The binder covers a largely helical surface of Mediator of RNA polymerase II transcription subunit 31, where aliphatic and aromatic side chains lie among charged and polar ones. The binder itself is a 90-residue miniprotein. All structures and binding outcomes here are computed, not measured.

Target sequence: MMAGKVLPETEEQNKIRFQVELEFVQCLANPNYIHFLAQRGYLKEQTFVNYLRYLQYWREPEYARYLKYPMCLHFLELLQHEHFRRECVSAQVSNH

Starting binder: MKIKLKREEIIELIDELKDLKEEFGGSALGFLADIEIDGLEYYKNKEDDEDYTIDFPEEIVRILKVIFRLIPDFSPSEDFIEIFKKIIEN

Predicted structure:
Amino acid sequence: MMAGKVLPETEEQNKIRFQVELEFVQCLANPNYIHFLAQRGYLKEQTFVNYLRYLQYWREPEYARYLKYPMCLHFLELLQHEHFRRECVSAQVSNH
Amino acid sequence: MKIKLKREEIIELIDELKDLKEEFGGSALGFLADIEIDGLEYYKNKEDDEDYTIDFPEEIVRILKVIFRLIPDFSPSEDFIEIFKKIIEN
């Protein structure tokens, strides 16, 4: 009777996920937001790191065409590297 | 972005995000809801005060707006509607 089971997404839920992820992935174009995520410990959580790997689908042409801030893909790639994630705790991420 | 919210308004917003997370638990949307809840919990856990001035990162506000605008057939409380108006109109 527990309602906590994972269910396949409906088509409507998929569209909602698309729109939310479109907004979230573009937030990665702001180094201050990346610093916020690092300060809150998210860049050290394996589940969040796995989520960042999953978001690389925005690099595919059919998804990338929706991006208003394509610089987000550059930061998304940098975030795949543990060295970069460790450096994001500092306020100097934007200096590169 | 500075938005004035009462403690009970913060609690209501957190409760709505938790309901979203329950429905989408284990999905990417559920994970994004966790990020927003974590930000709001910080303010909820401050010393007791009637009014909190919350310094939201602009990105958190944008994500909140998208989440709450896209949920179909959502029947929010009147308290939530007032909170949401404060967020989207700033």

At the start, F31, L32 and I35 on the binder's second helix cover a patch that includes target F24, F48 and Y51. The third helix lies along target residues from I16 to Y33. This design is the current lead until a mutation betters it.

## Trial 1: E59I

What happens when E59I puts isoleucine in place of a glutamate on the third helix? The modelled interface deteriorates. Binder E59 rests against target C27, N30 and Y33 and hydrogen-bonds to N30. An isoleucine side chain cannot make that bond, which may matter, but the variant cannot be placed reliably on the target.

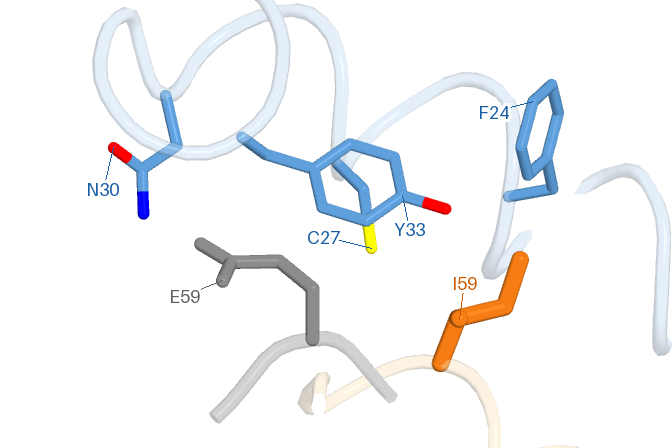
E59I, with the old side chain in gray, the new one in orange, and target F24, C27, N30 and Y33 in blue. The close-ups each come from a single predicted structure, whose polar contacts are dashed; a bond that most other predictions lack is treated as absent in the text.

## Trial 2: I63T

How does I63T fare, one turn further along? It too makes the modelled interface deteriorate. Binder I63 sits against target F24 and C27, a nonpolar spot that probably suits a smaller, hydroxyl-bearing side chain less well. The variant yields no dependable arrangement in which to check this.

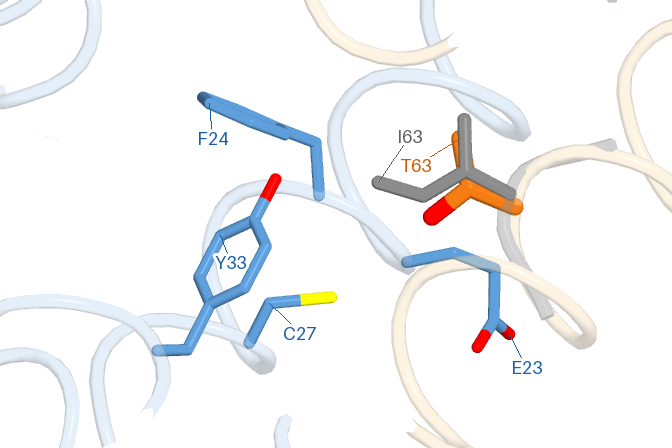
I63T beside target E23, F24, C27 and Y33.

## Trial 3: L32V

What comes of shortening a second-helix leucine with L32V? The modelled interface improves greatly, and the variant becomes the current lead. Valine keeps leucine's contacts with target V20 and F24 but no longer reaches Y51.

Elsewhere, binder Y42 gains a hydrogen bond to target Q39, while binder A28, I67 and P72 ease away from target Y51, V20 and I16, respectively. A compact side chain may let the helix settle better, even at the cost of some packing.

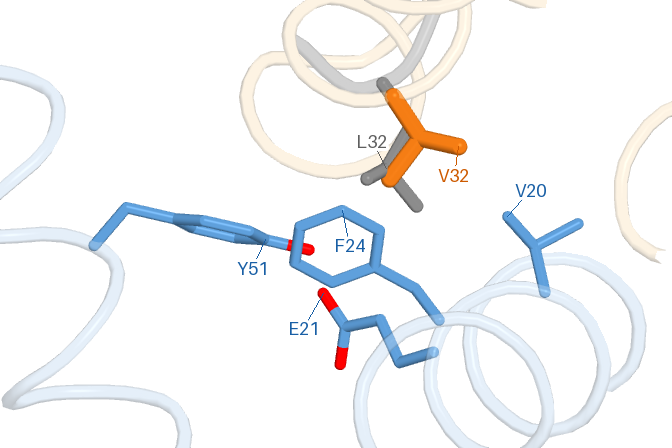
L32V among target V20, E21, F24 and Y51.

## Trial 4: E36Q

Does it matter if E36Q neutralizes a charge on the second helix? It does: the modelled interface deteriorates sharply. Glutamate and glutamine both merely graze target Y33. Further off, binder F24 gains contact with target Q13, but binder Y42 loses its bond to target Q39 and binder R62 its packing against target E23. The effect appears indirect.

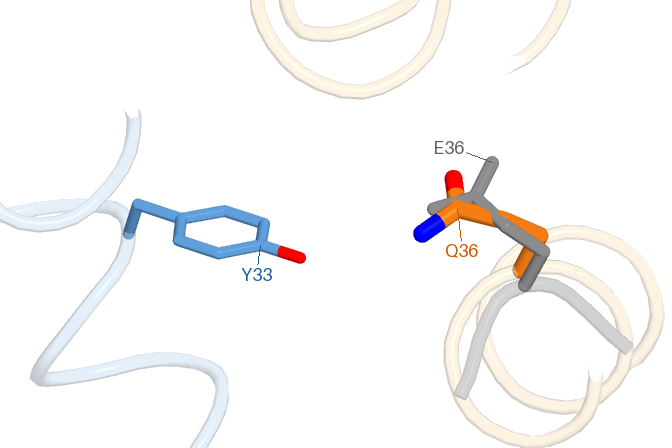
E36Q next to target Y33.

## Trial 5: L29Y

What if L29Y brings an aromatic ring to the loop before the second helix? The modelled interface deteriorates. Tyrosine packs against target I16 and V20, which leucine only brushes, but binder I71 loses its own contact with I16. The ring may be competing for an occupied surface.

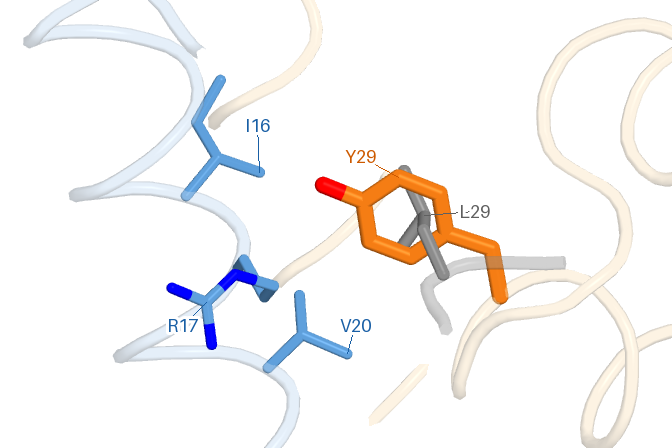
L29Y with target I16, R17 and V20.

## Trial 6: D34N

How does the second helix respond to D34N, an amide for an acid? Its modelled interface with the target deteriorates. Aspartate hardly meets target Y42, whereas asparagine forms a backbone hydrogen bond with it, and binder A28 gains contact with target E21 and Y51. Those gains may be outweighed as binder Y42 loses its bond to target Q39 and binder I71 leaves target I16.

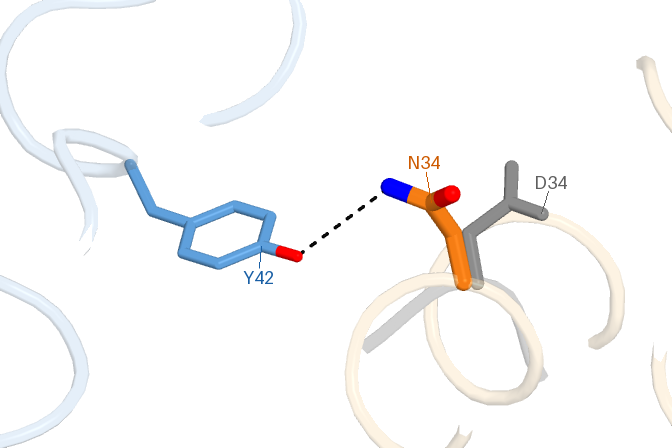
D34N beside target Y42.

## Trial 7: P72H

And P72H, in the loop after the third helix? Here the modelled interface deteriorates as well. Proline lies against target E12, while histidine finds no lasting partner, and binder I71 parts from target I16. Proline's rigid ring plausibly holds this loop in position.

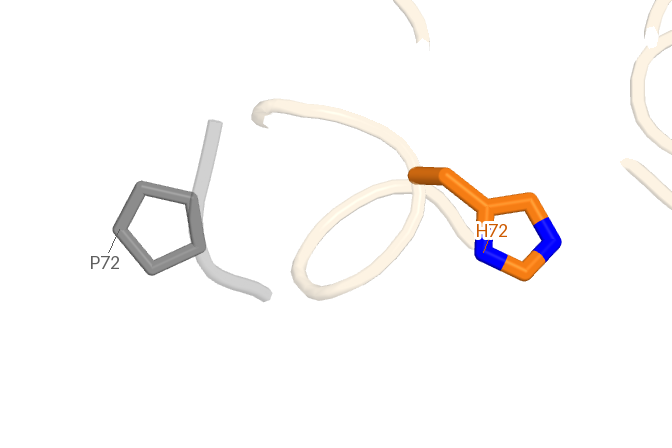
P72H, with the old binder laid onto the new pose and no target residue near enough to draw.

## Trial 8: E59R

What does reversing a third-helix charge with E59R do? The modelled interface deteriorates severely. Glutamate fits against target C27, N30 and Y33, but the arginine variant has no trustworthy placement. Arginine is longer and donates hydrogen bonds where glutamate accepts them, so either its size or its chemistry could be unsuited to the site at N30.

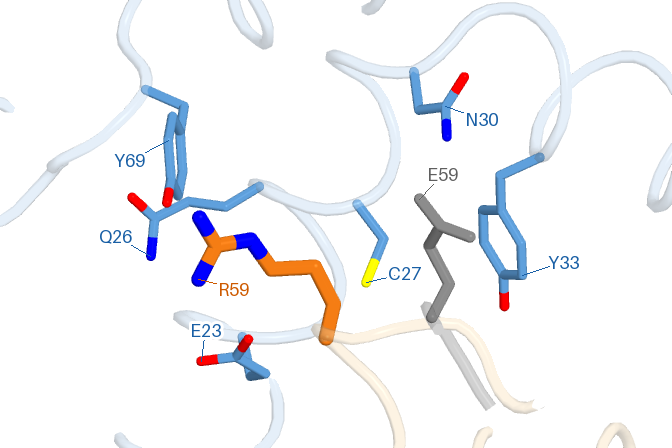
E59R laid onto the earlier design's pose, with target E23, Q26, C27, N30, Y33 and Y69.

## Trial 9: Y43L

Suppose Y43L trades a second-helix ring for a branched chain: what follows? A large deterioration of the modelled interface. Binder Y43 packs against target F36, and leucine keeps no stable target contact. Binder A28 gains target Y51, but binder Y42 loses its bond to target Q39 and binder R62 its packing against target E23. The ring's reach and flat face probably help secure this region.

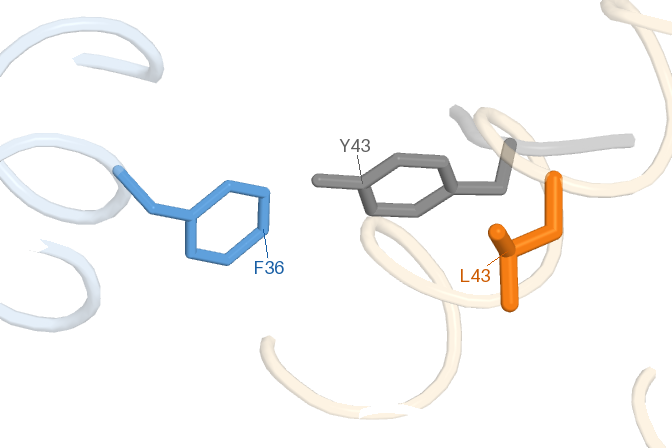
Y43L next to target F36.

## Trial 10: F31Y

What difference does the added hydroxyl of F31Y make on the second helix? The modelled interface deteriorates markedly. Both rings contact target F48 and Y51, but tyrosine replaces packing against target T47 with a hydrogen bond to its backbone.

Target Y42 gains a backbone hydrogen bond with binder D34 and loses its bond with binder D38. The binder's own Y42 loses its bond to target Q39 and its packing against target R40. Accommodating the hydroxyl seems to disturb contacts along the helix.

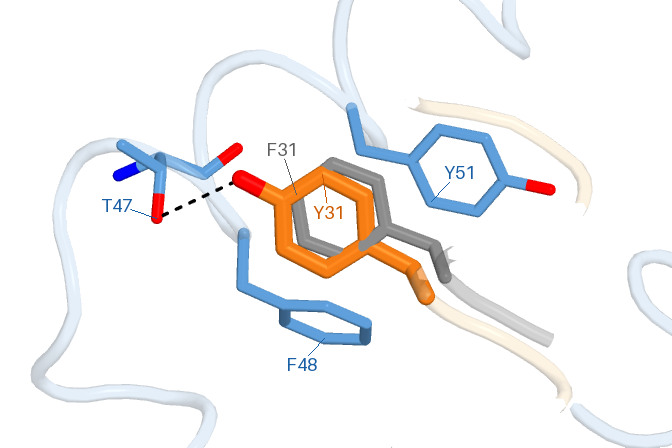
F31Y among target T47, F48 and Y51.

## Trial 11: A28N

What is the effect of A28N, a larger, polar residue in the loop before the second helix? The modelled interface deteriorates by a wide margin. Alanine skims target R17; asparagine packs against target Y51, and binder L29 now meets R17. Binder Y42 again loses its bond to target Q39 and its packing against R40, suggesting that bulk in this loop shifts the helix.

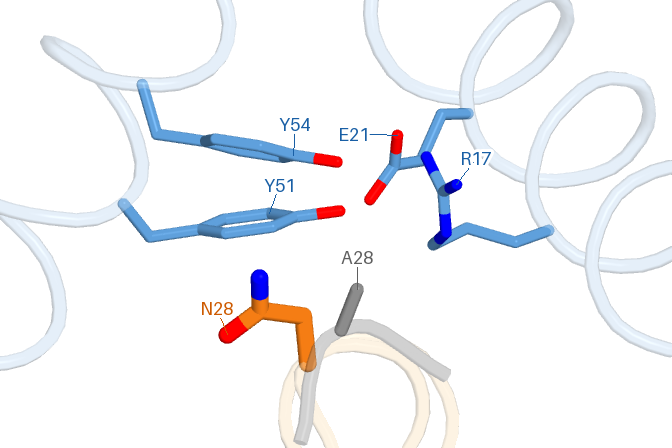
A28N with target R17, E21, Y51 and Y54.

## Trial 12: Y52G

What happens when Y52G removes a side chain from the loop between the second and third helices? The modelled interface improves, so Y52G joins L32V in the current lead. Neither tyrosine nor glycine touches the target consistently. Yet binder S27 gains a hydrogen bond to target E9, and binder I60 comes to rest against target F36. Glycine's flexibility may let the helices adjust, though the contacts do not establish the cause.

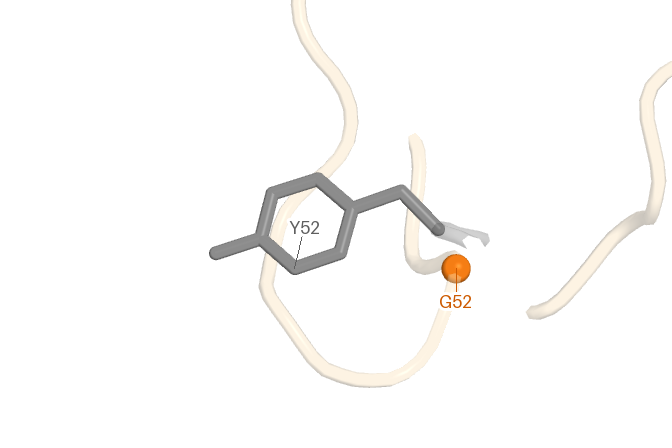
Y52G, with no target residue close enough to be shown.

## Trial 13: E36Q

How does E36Q behave with Y52G present? The modelled interface deteriorates again, though less steeply. Either side chain still only brushes target Y33, and this time neighbouring binder I35 loses contact with target L37. Glutamate is preferred in both backgrounds, for reasons its own contacts leave unexplained.

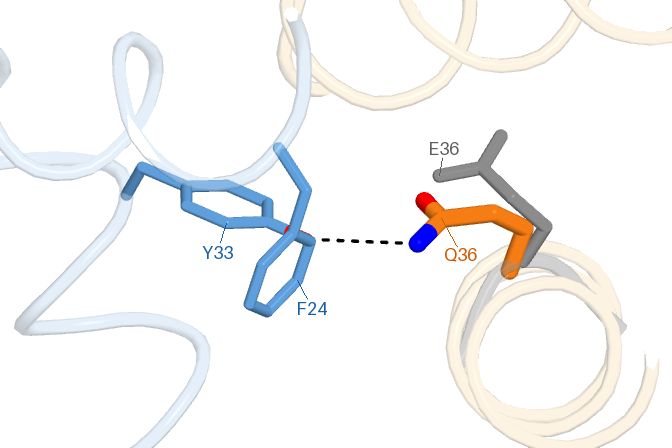
E36Q near target F24 and Y33.

## Trial 14: I63V

What of I63V, which trims a carbon from the third helix? The deterioration in the modelled interface is large. Valine contacts target E23 in place of F24 and C27. Binder L29 and I67 gain target V20, but binder S27, A28 and I60 lose target E9, Q13 and F36, respectively. Together with I63T, this suggests that the position needs isoleucine's reach, and that being nonpolar is not enough.

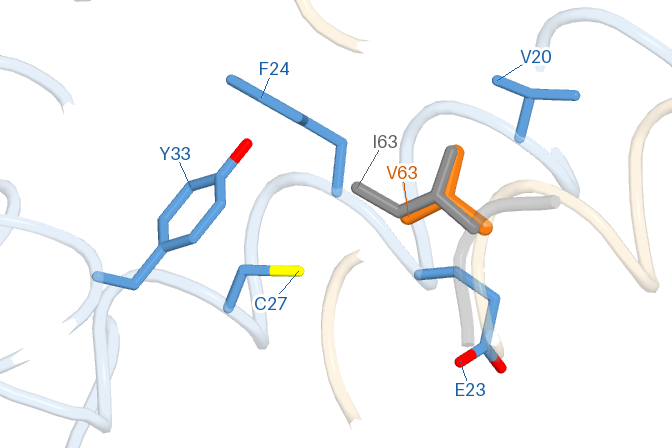
I63V among target V20, E23, F24, C27 and Y33.

## Trial 15: I67F

How does the third helix take the larger side chain of I67F? The modelled interface deteriorates substantially. Phenylalanine packs against target V20, which isoleucine scarcely reaches, and binder L29 joins it there. Binder S27, A28 and I60 lose the same contacts as with I63V, so the ring may gain its place by shifting the binder.

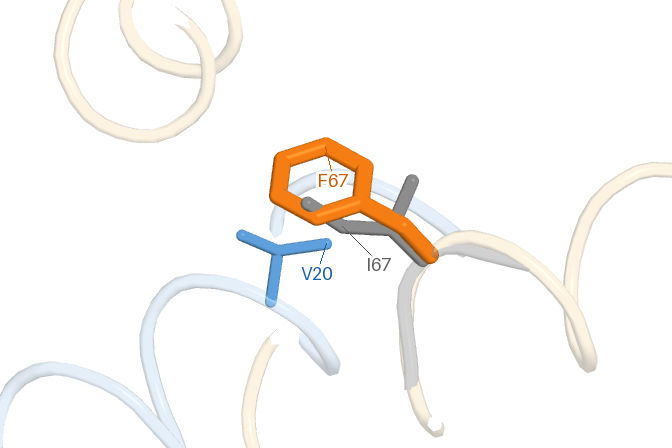
I67F beside target V20.

## Trial 16: E59S

Where does E59S lead, with a small polar residue on the third helix? To a steep deterioration of the modelled interface. Serine keeps the hydrogen bond to target N30 and contact with Y33, but not the packing against C27 and N30.

Binder A28 moves from target Q13 to R17, binder L29 and I63 gain target V20 and Y33, and binder S27 and I35 lose target E9 and L37. A bond to N30 apparently does not suffice; all the substitutions here fit a need for glutamate's combination of length and charge.

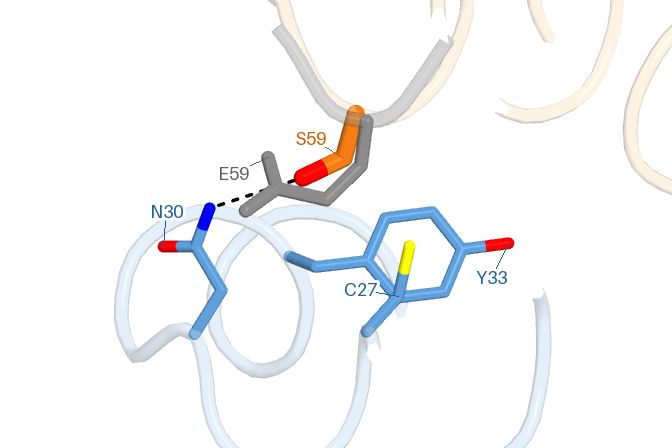
E59S with target C27, N30 and Y33.

## Trial 17: D34Q

What does a longer, neutral side chain do on the second helix in D34Q? The modelled interface deteriorates. Like aspartate, glutamine only grazes target Y42. Binder L29 gains target V20, while binder S27 and A28 lose target E9 and Q13. Since both amides fall behind aspartate, its charge may matter, although no direct contact shows how.

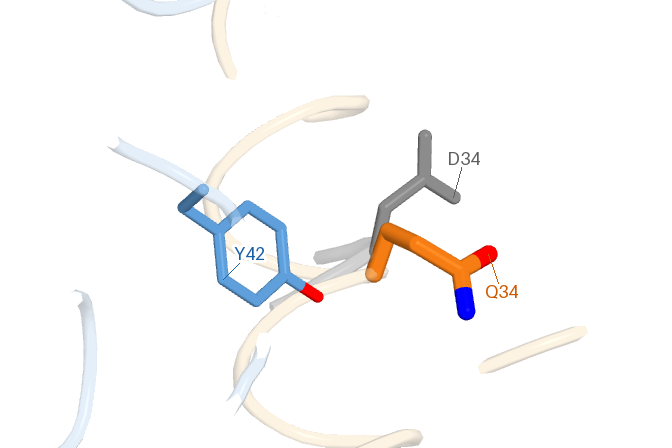
D34Q next to target Y42.

## Trial 18: V66A

What results when V66A pares a third-helix valine to alanine? The modelled interface deteriorates heavily. Valine spans target Q19, V20 and E23, whereas alanine misses Q19. Binder S27, A28 and I60 also lose target E9, Q13 and F36. Valine's bulk probably helps seat the helix.

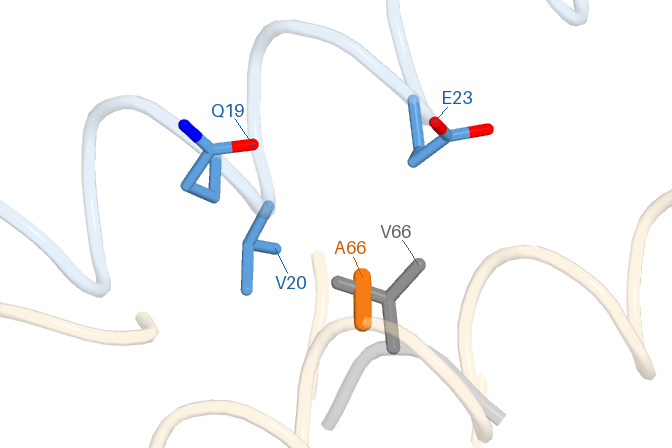
V66A beside target Q19, V20 and E23.

## What this target wants

The best design overall carries L32V/Y52G. Its modelled interface is greatly improved over the start and is predicted with confidence.

Final binder: MKIKLKREEIIELIDELKDLKEEFGGSALGFVADIEIDGLEYYKNKEDDEDGTIDFPEEIVRILKVIFRLIPDFSPSEDFIEIFKKIIEN

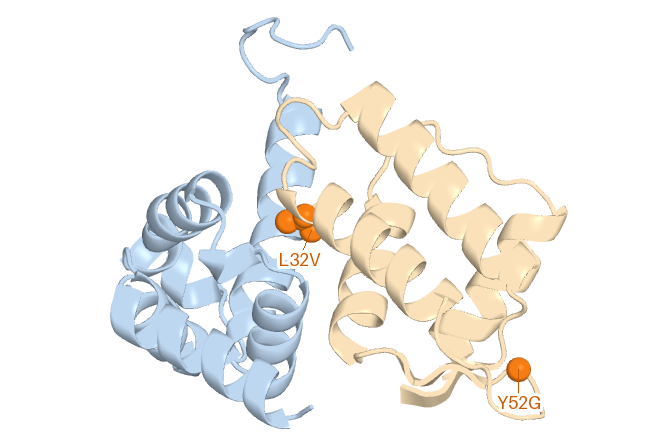
The final complex, with the target in pale blue, the binder in pale orange and the L32V/Y52G changes as orange spheres.

The predictions favor a closely fitted nonpolar centre. On the binder's second helix, that means phenylalanine at 31 against target T47, F48 and Y51, and a compact valine at 32 against target V20 and F24. Binder I35, never varied, covers target F24, L37, Y42 and F48. On the third helix, isoleucine at 63 reaches target F24 and C27, and valine at 66 spans target Q19, V20 and E23.

Around that centre, they favor binder glutamate at 59 for target N30, an aromatic ring at 43 for target F36, and proline at 72 for target E12. Binder D38 and R62 form salt bridges with target R40 and E23, and binder Y42 hydrogen-bonds to target Q39, though none is tested directly. Acids at binder positions 34 and 36 and glycine at 52 are preferred despite little or no target contact.

The predictions argue against enlarging binder residues 28, 29 or 67, adding a hydroxyl at 31, or shrinking 63 or 66. On this surface, a new local contact often comes with losses elsewhere, so a mutation is best judged by how the whole binder is predicted to sit.